An arginine set in a loop, right beside a proline, was the landmark of this binding site on the Cupin fold metalloprotein WbuC cupin domain-containing protein from Bacteroidota. Facing it was a helical minibinder of 82 residues. All structures and outcomes here were computed, with nothing measured at the bench.

Target sequence: MLKIVSPKLLTELSQKAIQSPRKRLNHNFHDDLADPINRMLNAFEPGTYIQPHKHENPDKREVFIVLRGSLVVVIFDESGIATDFILLEPANGNHAVEIPPGIWHNVISLETGTVVYEIKDGPYQQISDKNFASWAPKEGDPGCDEYLRKLTDQYYHR

Starting binder: GEEKLTEKEEQELRGYMEFGYELLDEVYQENMNTFSTAELQKALEKTAMKFLEANKDKMSPKLYEKVKKRLLKVVAKWVKLR

Co-folded model of the target and the binder:
Amino acid sequence: MLKIVSPKLLTELSQKAIQSPRKRLNHNFHDDLADPINRMLNAFEPGTYIQPHKHENPDKREVFIVLRGSLVVVIFDESGIATDFILLEPANGNHAVEIPPGIWHNVISLETGTVVYEIKDGPYQQISDKNFASWAPKEGDPGCDEYLRKLTDQYYHR
Amino acid sequence: GEEKLTEKEEQELRGYMEFGYELLDEVYQENMNTFSTAELQKALEKTAMKFLEANKDKMSPKLYEKVKKRLLKVVAKWVKLR
């Protein structure tokens, strides 16, 4: 069965993400956790916070393709300093990035309605706690909003 | 003092919190436009407690209490966002 990424699907996903307290929502295309290729849509709204993380042991490649909106992929060194900001904005710039295994990263959504098509090596495995950045707050911790705001300001003043 | 979780328990905490976020978000989105603040809070707390009871036997007592504390804080925070 063909799995079509339609304008209707993208709009519906974004509308749900806007109403979510997490300001994000995924839509999986892979049928089970054993699938060798994980494929999903992620609607990321401004204000969503994803703790910087990496994919290591097991190593997983990850591709972000922005279908709508504007997303910054942030790359960090081992000490937590942001070393690169990669703007993905299909209307005006870059369309996609592939992130190698072992690279610390997160994302910043700059625009309502941002939707990313994400491809990652399977099978699905929960990211080990060691692969979440100890120098950044965990989801739900106090300080997530401030951390995200400072990182966003850093992008704009780079 | 505080009882620190082992590395395995920190991993488990992260997993339980992800499932908890998903369940609470679903209930929130289903009801945020029709429930009062008090009704929404009650529904979210009930969902959190059902999730905890369903998984209680899989958790150490200290992990259970940390998951419970965090989920109830999430409920309080999300109700205020309305």
């Amino acid at each position: 069965m063909l799995k079509i990424v339609s304008p209707k699907l993208l709009t519906e996903l974004s509308q749900k993400a806007i109403q979510s307290p997490r300001k994000r929502l995924n839509h999986n295309f892979h049928d089970d956790l054993a699938d060798p290729i994980n494929r999903m849509l992620n609607a990321f709204e401004p204000g969503t916070y994803i703790q910087p993380h990496k994919h290591e042991n097991p190593d997983k490649r990850e591709v972000f393709i922005v279908l709508r909106g504007s997303l910054v992929v942030v790359i960090f060194d081992e000490s937590g300093i942001a070393t690169d900001f990669i703007l993905l904005e299909p209307a005006n710039g870059n369309h996609a990035v592939e992130i190698p295994p072992g690279i610390w990263h997160n994302v910043i959504s700059l625009e309502t309605g941002t939707v990313v098509y994400e491809i990652k090596d399977g099978p699905y495995q929960q990211i080990s706690d060691k692969n979440f950045a100890s120098w950044a707050p965990k989801e739900g911790d106090p300080g997530c909003d401030e951390y995200l705001r400072k990182l966003t300001d850093q992008y704009y003043h780079r | 003092g505080e009882e620190k979780l082992t590395e395995k328990e920190e991993q488990e905490l992260r997993g339980y919190m992800e499932f908890g976020y998903e369940l609470l978000d679903e209930v929130y989105q289903e009801n945020m436009n029709t429930f009062s603040t008090a009704e929404l809070q009650k529904a979210l707390e009930k969902t959190a407690m059902k999730f905890l009871e369903a998984n209680k036997d899989k958790m150490s007592p200290k992990l259970y209490e940390k998951v419970k504390k965090r989920l109830l804080k999430v409920v309080a925070k999300w109700v205020k966002l309305r």

The binder's W78 lay against that pair, target P21 and R22, while its first helix reached from target Q19 and S20 to the loop residues between Q126 and E139. Each candidate was made from and compared with the reference, meaning the best design up to that point.

## Candidate 1: E10F

E10F was predicted to be very harmful. Binder E10 had formed a salt bridge with target K138, despite lying near the target's acidic D129. With phenylalanine there, the binder could not be placed reliably, so no new contacts could be read. The lost charge pairing probably outweighed any relief from repulsion.

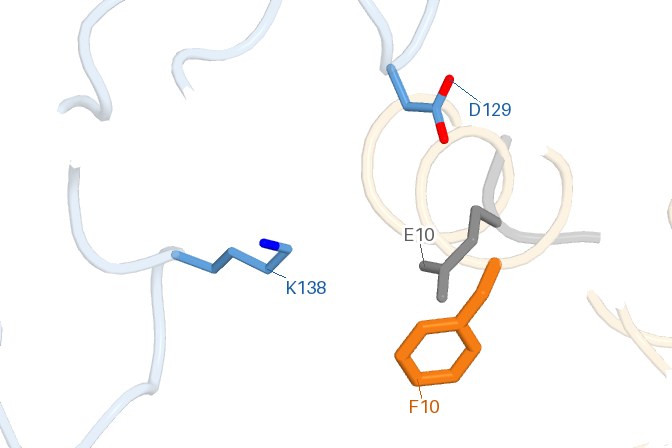
E10F near target D129 and K138, with the old side chain gray, the new one orange and target residues blue. These views use one predicted model apiece and draw its polar contacts as dashes; the text counts only contacts that most of the models share.

## Candidate 2: E18Y

The prediction for E18Y was strongly harmful. Binder E18 had paired with target R22, close to the target's negative E139. Tyrosine is bulkier and cannot make that salt bridge, which may be why no dependable complex emerged.

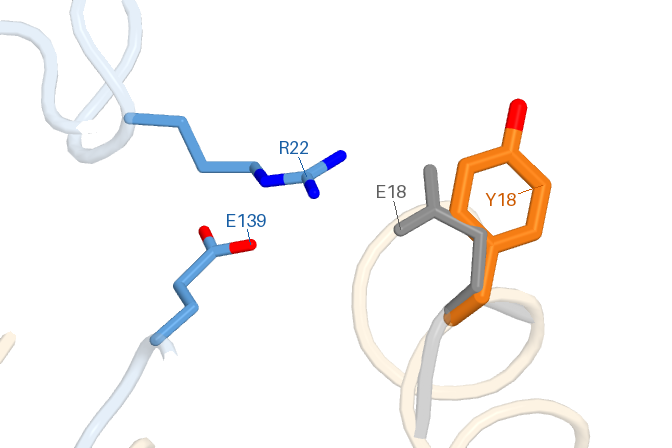
E18Y laid onto the reference pose, beside target R22 and E139.

## Candidate 3: Y21N

Y21N came out as highly harmful in the prediction. The binder's tyrosine had rested against target R22 and E139 and hydrogen-bonded to the E139 backbone. The candidate's placement was uncertain, but asparagine plausibly lacked both the broad face and the reach for those jobs.

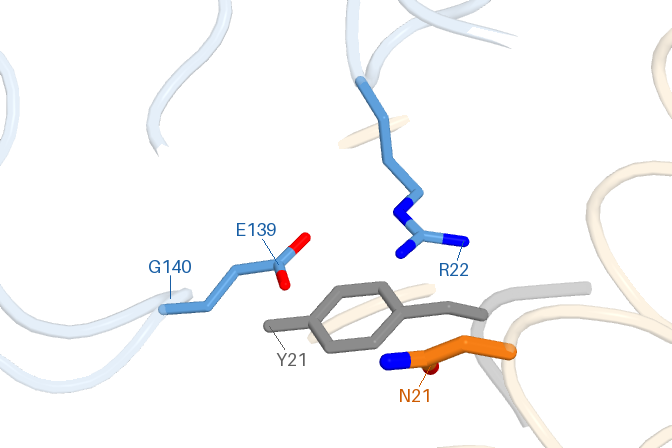
Y21N with target R22, E139 and G140.

## Candidate 4: E18D+M32E

Together, E18D+M32E were predicted to do severe harm. One change shortened the acid that reached target R22, and the other put a charge on a binder loop residue that had leaned on target Q19. With no trustworthy arrangement to inspect, the blame could not be divided.

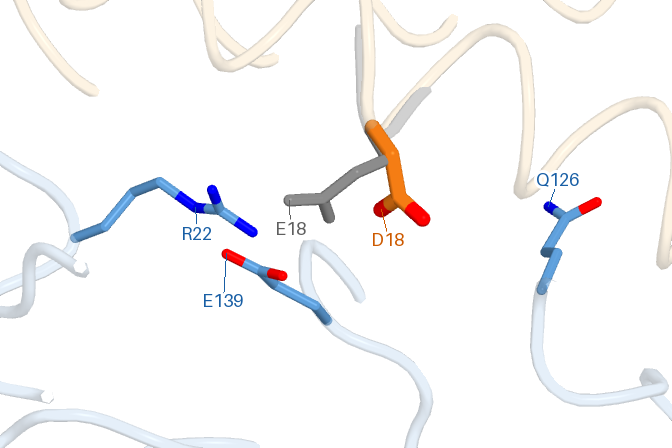
E18D overlaid on the reference pose, with target R22, Q126 and E139.

## Candidate 5: R14A

R14A was computed to be very harmful. Binder R14 had hydrogen-bonded to target Q51, paired with D129 and packed against F132, although it sat near the target's positive K138. Alanine's methyl group can supply neither polar interaction, a possible reason the binder found no convincing position.

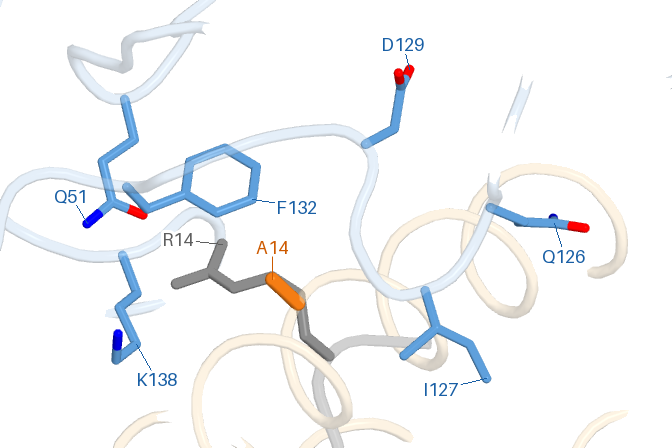
R14A among target Q51, D129, F132 and K138.

## Candidate 6: D25M

A large harmful effect was predicted for D25M. Binder D25 had nestled against target S20 and hydrogen-bonded to it. The new complex was too uncertain to interpret, but a long, oily methionine seemed a poor partner for a serine. The starting design remained the reference.

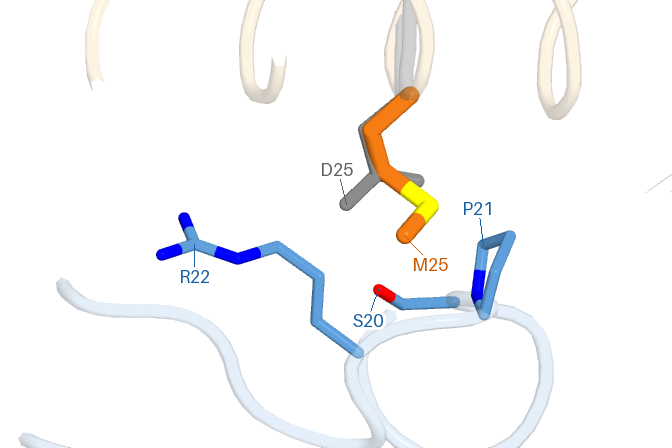
D25M placed on the reference pose, near target S20, P21 and R22.

## Candidate 7: Q11N

Q11N was predicted to be very helpful, and this candidate became the reference. Binder Q11 had hydrogen-bonded to target Q126 and the backbone of I127 and D129. Asparagine, one carbon shorter, bonded instead to the backbone of target K130 and F132.

The surrounding contacts shifted too. Binder E12 now touched target I127, and binder L13 and R14 met target K138. The salt bridges from binder R14 to target D129 and from binder E18 to target R22 disappeared, with E18 now pairing with target K130. The shorter amide may have let the helix settle more snugly against the loop.

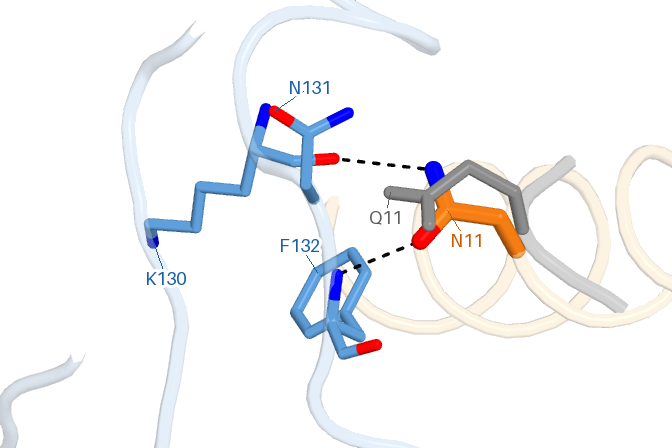
Q11N with target K130, N131 and F132, the old binder laid onto the new pose.

## Candidate 8: Y16L

Y16L was predicted to be harmless but no improvement, so it was not kept. Leucine packed against target I127 as tyrosine had, while binder K58 gained contact with that isoleucine and binder F19 lost it. A nonpolar surface apparently sufficed here, without the ring or hydroxyl.

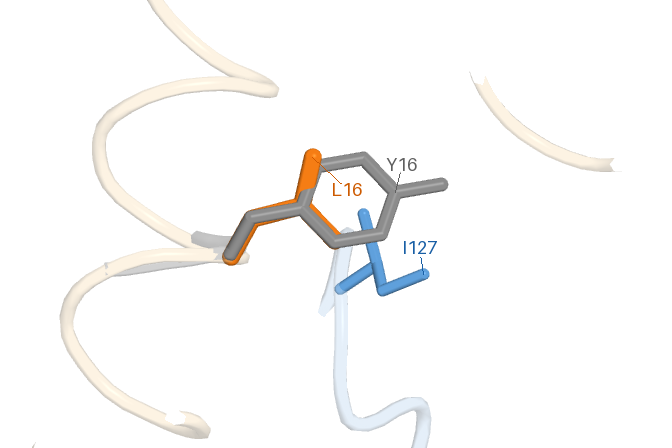
Y16L beside target I127.

## Candidate 9: D25Q

With D25Q, the computed effect was severely harmful. Binder D25 still hydrogen-bonded to target S20 in the reference, whereas the candidate had no reliable placement. Glutamine can form hydrogen bonds, so polarity alone seemed insufficient. Taken with methionine, it suggested a need for aspartate's short length, its charge, or both.

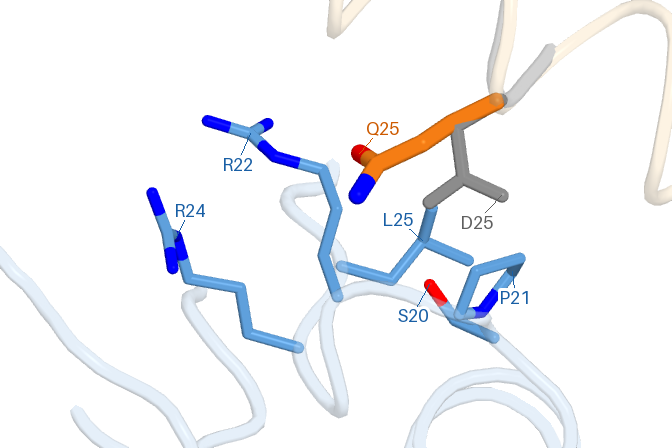
D25Q superimposed on the reference pose, with target S20, P21, R22, R24 and L25.

## Candidate 10: Y16W

Y16W was harmful in the prediction. Unlike tyrosine or leucine, tryptophan kept no consistent contact with the target. Binder E12 also left target I127, and binder N11 traded its bonds to the target K130 and F132 backbone for one from its own backbone to target Q126. The larger ring probably fitted poorly and unsettled its neighbors.

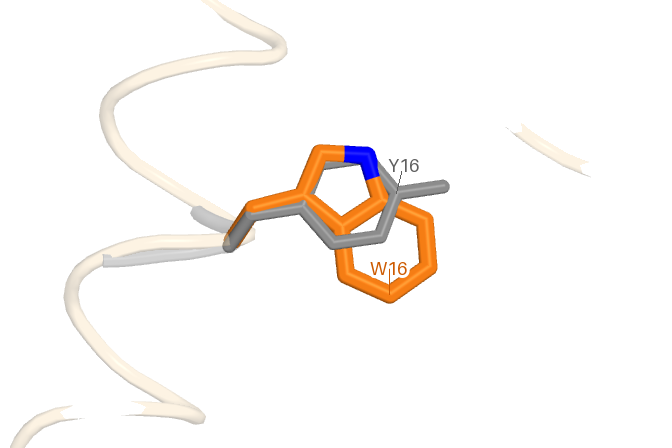
Y16W, with the old binder laid onto the new pose and no target residue near enough to draw.

## Candidate 11: E18N+F19M

The pair E18N+F19M was predicted to be very harmful. Binder E18 lost its salt bridge to target K130, and the asparagine only grazed target R22. Binder F19 had covered target Q126 and I127, whereas methionine merely brushed Q126. Binder N11 also let go of target K130 and F132. Either change, or both, could have caused the decline.

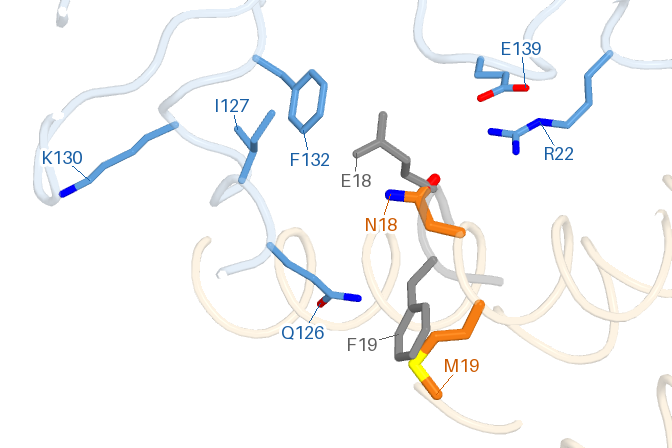
E18N+F19M with target R22, Q126, I127 and K130.

## Candidate 12: R14S

R14S was predicted to be helpful and was carried into the reference. Serine preserved the hydrogen bond to target Q51 and the packing on F132. It also hydrogen-bonded to target K138, where arginine had brought two positive charges together.

A polar group able to reach target Q51 would explain why arginine and serine both served and alanine did not. Alanine, however, was tested before Q11N, when binder R14 still had a salt bridge to lose, so the comparison was imperfect.

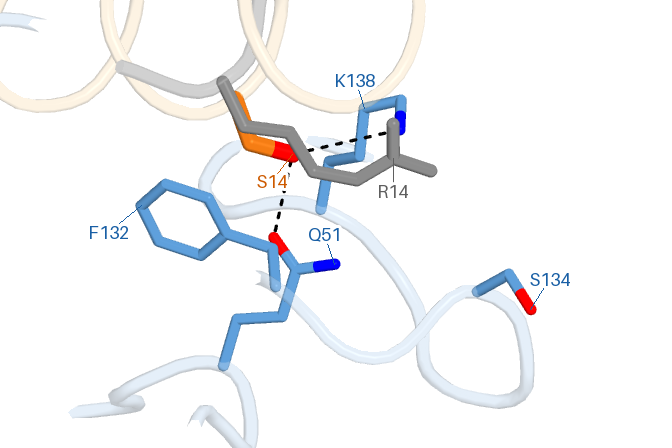
R14S among target Q51, F132, S134 and K138.

## Candidate 13: Q29R+A76K

Q29R+A76K had a helpful predicted effect, and both changes joined the reference. Binder Q29 had hydrogen-bonded to the backbone of target K16, while arginine lay across target Q19, S20 and L25. Binder position 76, in the third helix, had no lasting target contact before or after. The new packing was the more visible explanation, but neither change was tested alone.

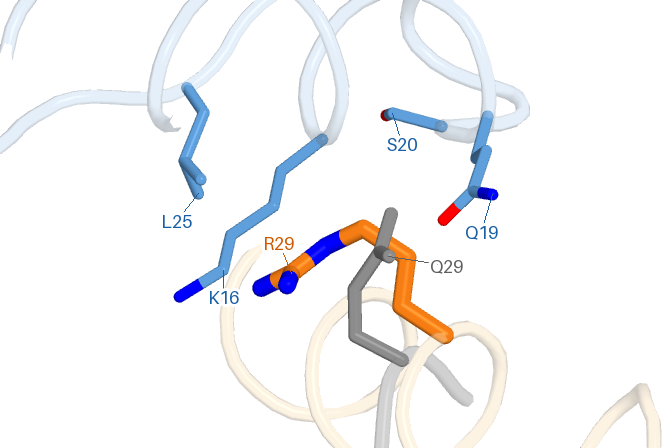
Q29R with target K16, Q19, S20 and L25.

## Candidate 14: E18W+R29S

E18W+R29S was computed to be harmful. Tryptophan retained packing on target K130 and F132 and reached I50, but gave up the K130 salt bridge. Serine touched target K16 and L25, leaving Q19 and S20. Although binder D25 gained a salt bridge to target R22, the additions apparently did not repay the combined losses.

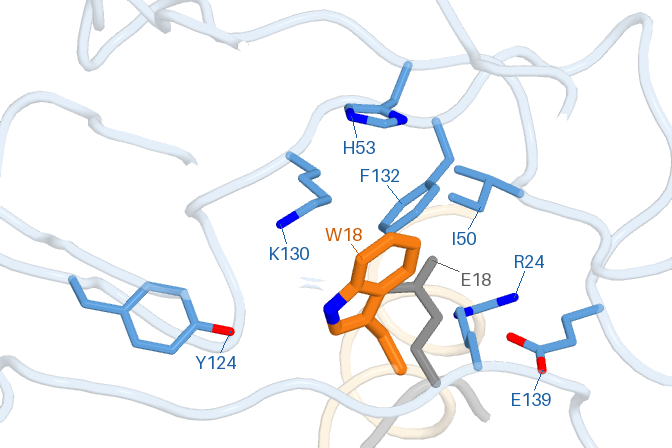
E18W near target I50, K130, F132 and E139.

## Candidate 15: E18K

Reversing a charge with E18K was predicted to be highly harmful, and no credible complex resulted. Lysine might have suited the nearby target E139, but it replaced the partner of target K130 with a like charge, close to target R22 as well. Those positive neighbors seemed to matter more.

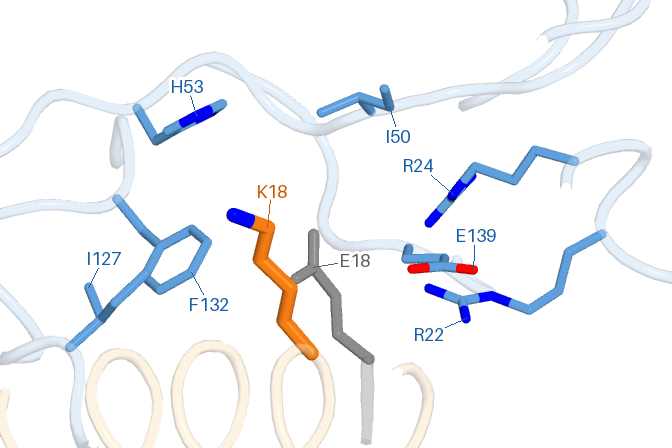
E18K with target R22, R24, F132 and E139.

## Candidate 16: F19Q+R29L

F19Q+R29L came out as harmless in the prediction, about level with the reference, which stayed in place. The binder's new glutamine hydrogen-bonded to target Q126 but lost the ring's contact with target I127. Leucine covered target Q19, S20 and L25 as arginine had, and added K16. This hinted that binder position 29 needed no charge, though the changes could have offset each other.

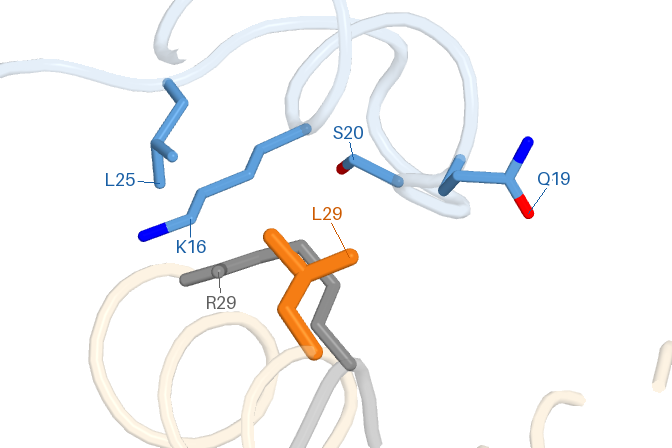
R29L against target K16, Q19, S20 and L25.

## What the predictions favored

Candidate 13, carrying Q11N+R14S+Q29R+A76K, was the best overall. It ranked far above the start and had a confidently predicted interface.

Final binder: GEEKLTEKEENELSGYMEFGYELLDEVYRENMNTFSTAELQKALEKTAMKFLEANKDKMSPKLYEKVKKRLLKVVKKWVKLR

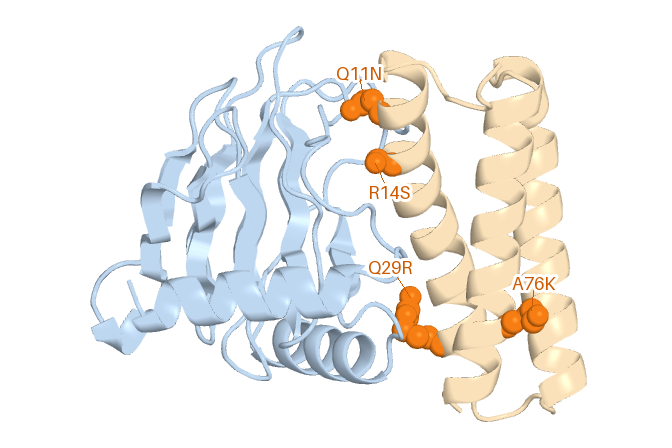
The whole final complex, with the target pale blue, the binder pale orange and side chains that differ from the start as orange spheres.

The predictions favored a first helix with closely matched polar side chains. Binder N11 met the backbone of target K130 and F132, and the small binder S14 linked target Q51 and K138. Acids suited binder positions 10, 18 and 25, facing target K138, K130 and S20 respectively.

Packing surrounded these contacts. Binder Y21 laid its ring against target R22, as did binder W78, which was never varied. Tyrosine or leucine at binder position 16 suited target I127, and arginine or leucine at position 29 covered target Q19, S20 and L25, though that evidence came from paired changes.

The changes to avoid in the binder, by these predictions, were replacing the three acids, shrinking Y21 to asparagine, enlarging position 16 to tryptophan, and leaving position 14 without a hydrogen-bonding side chain.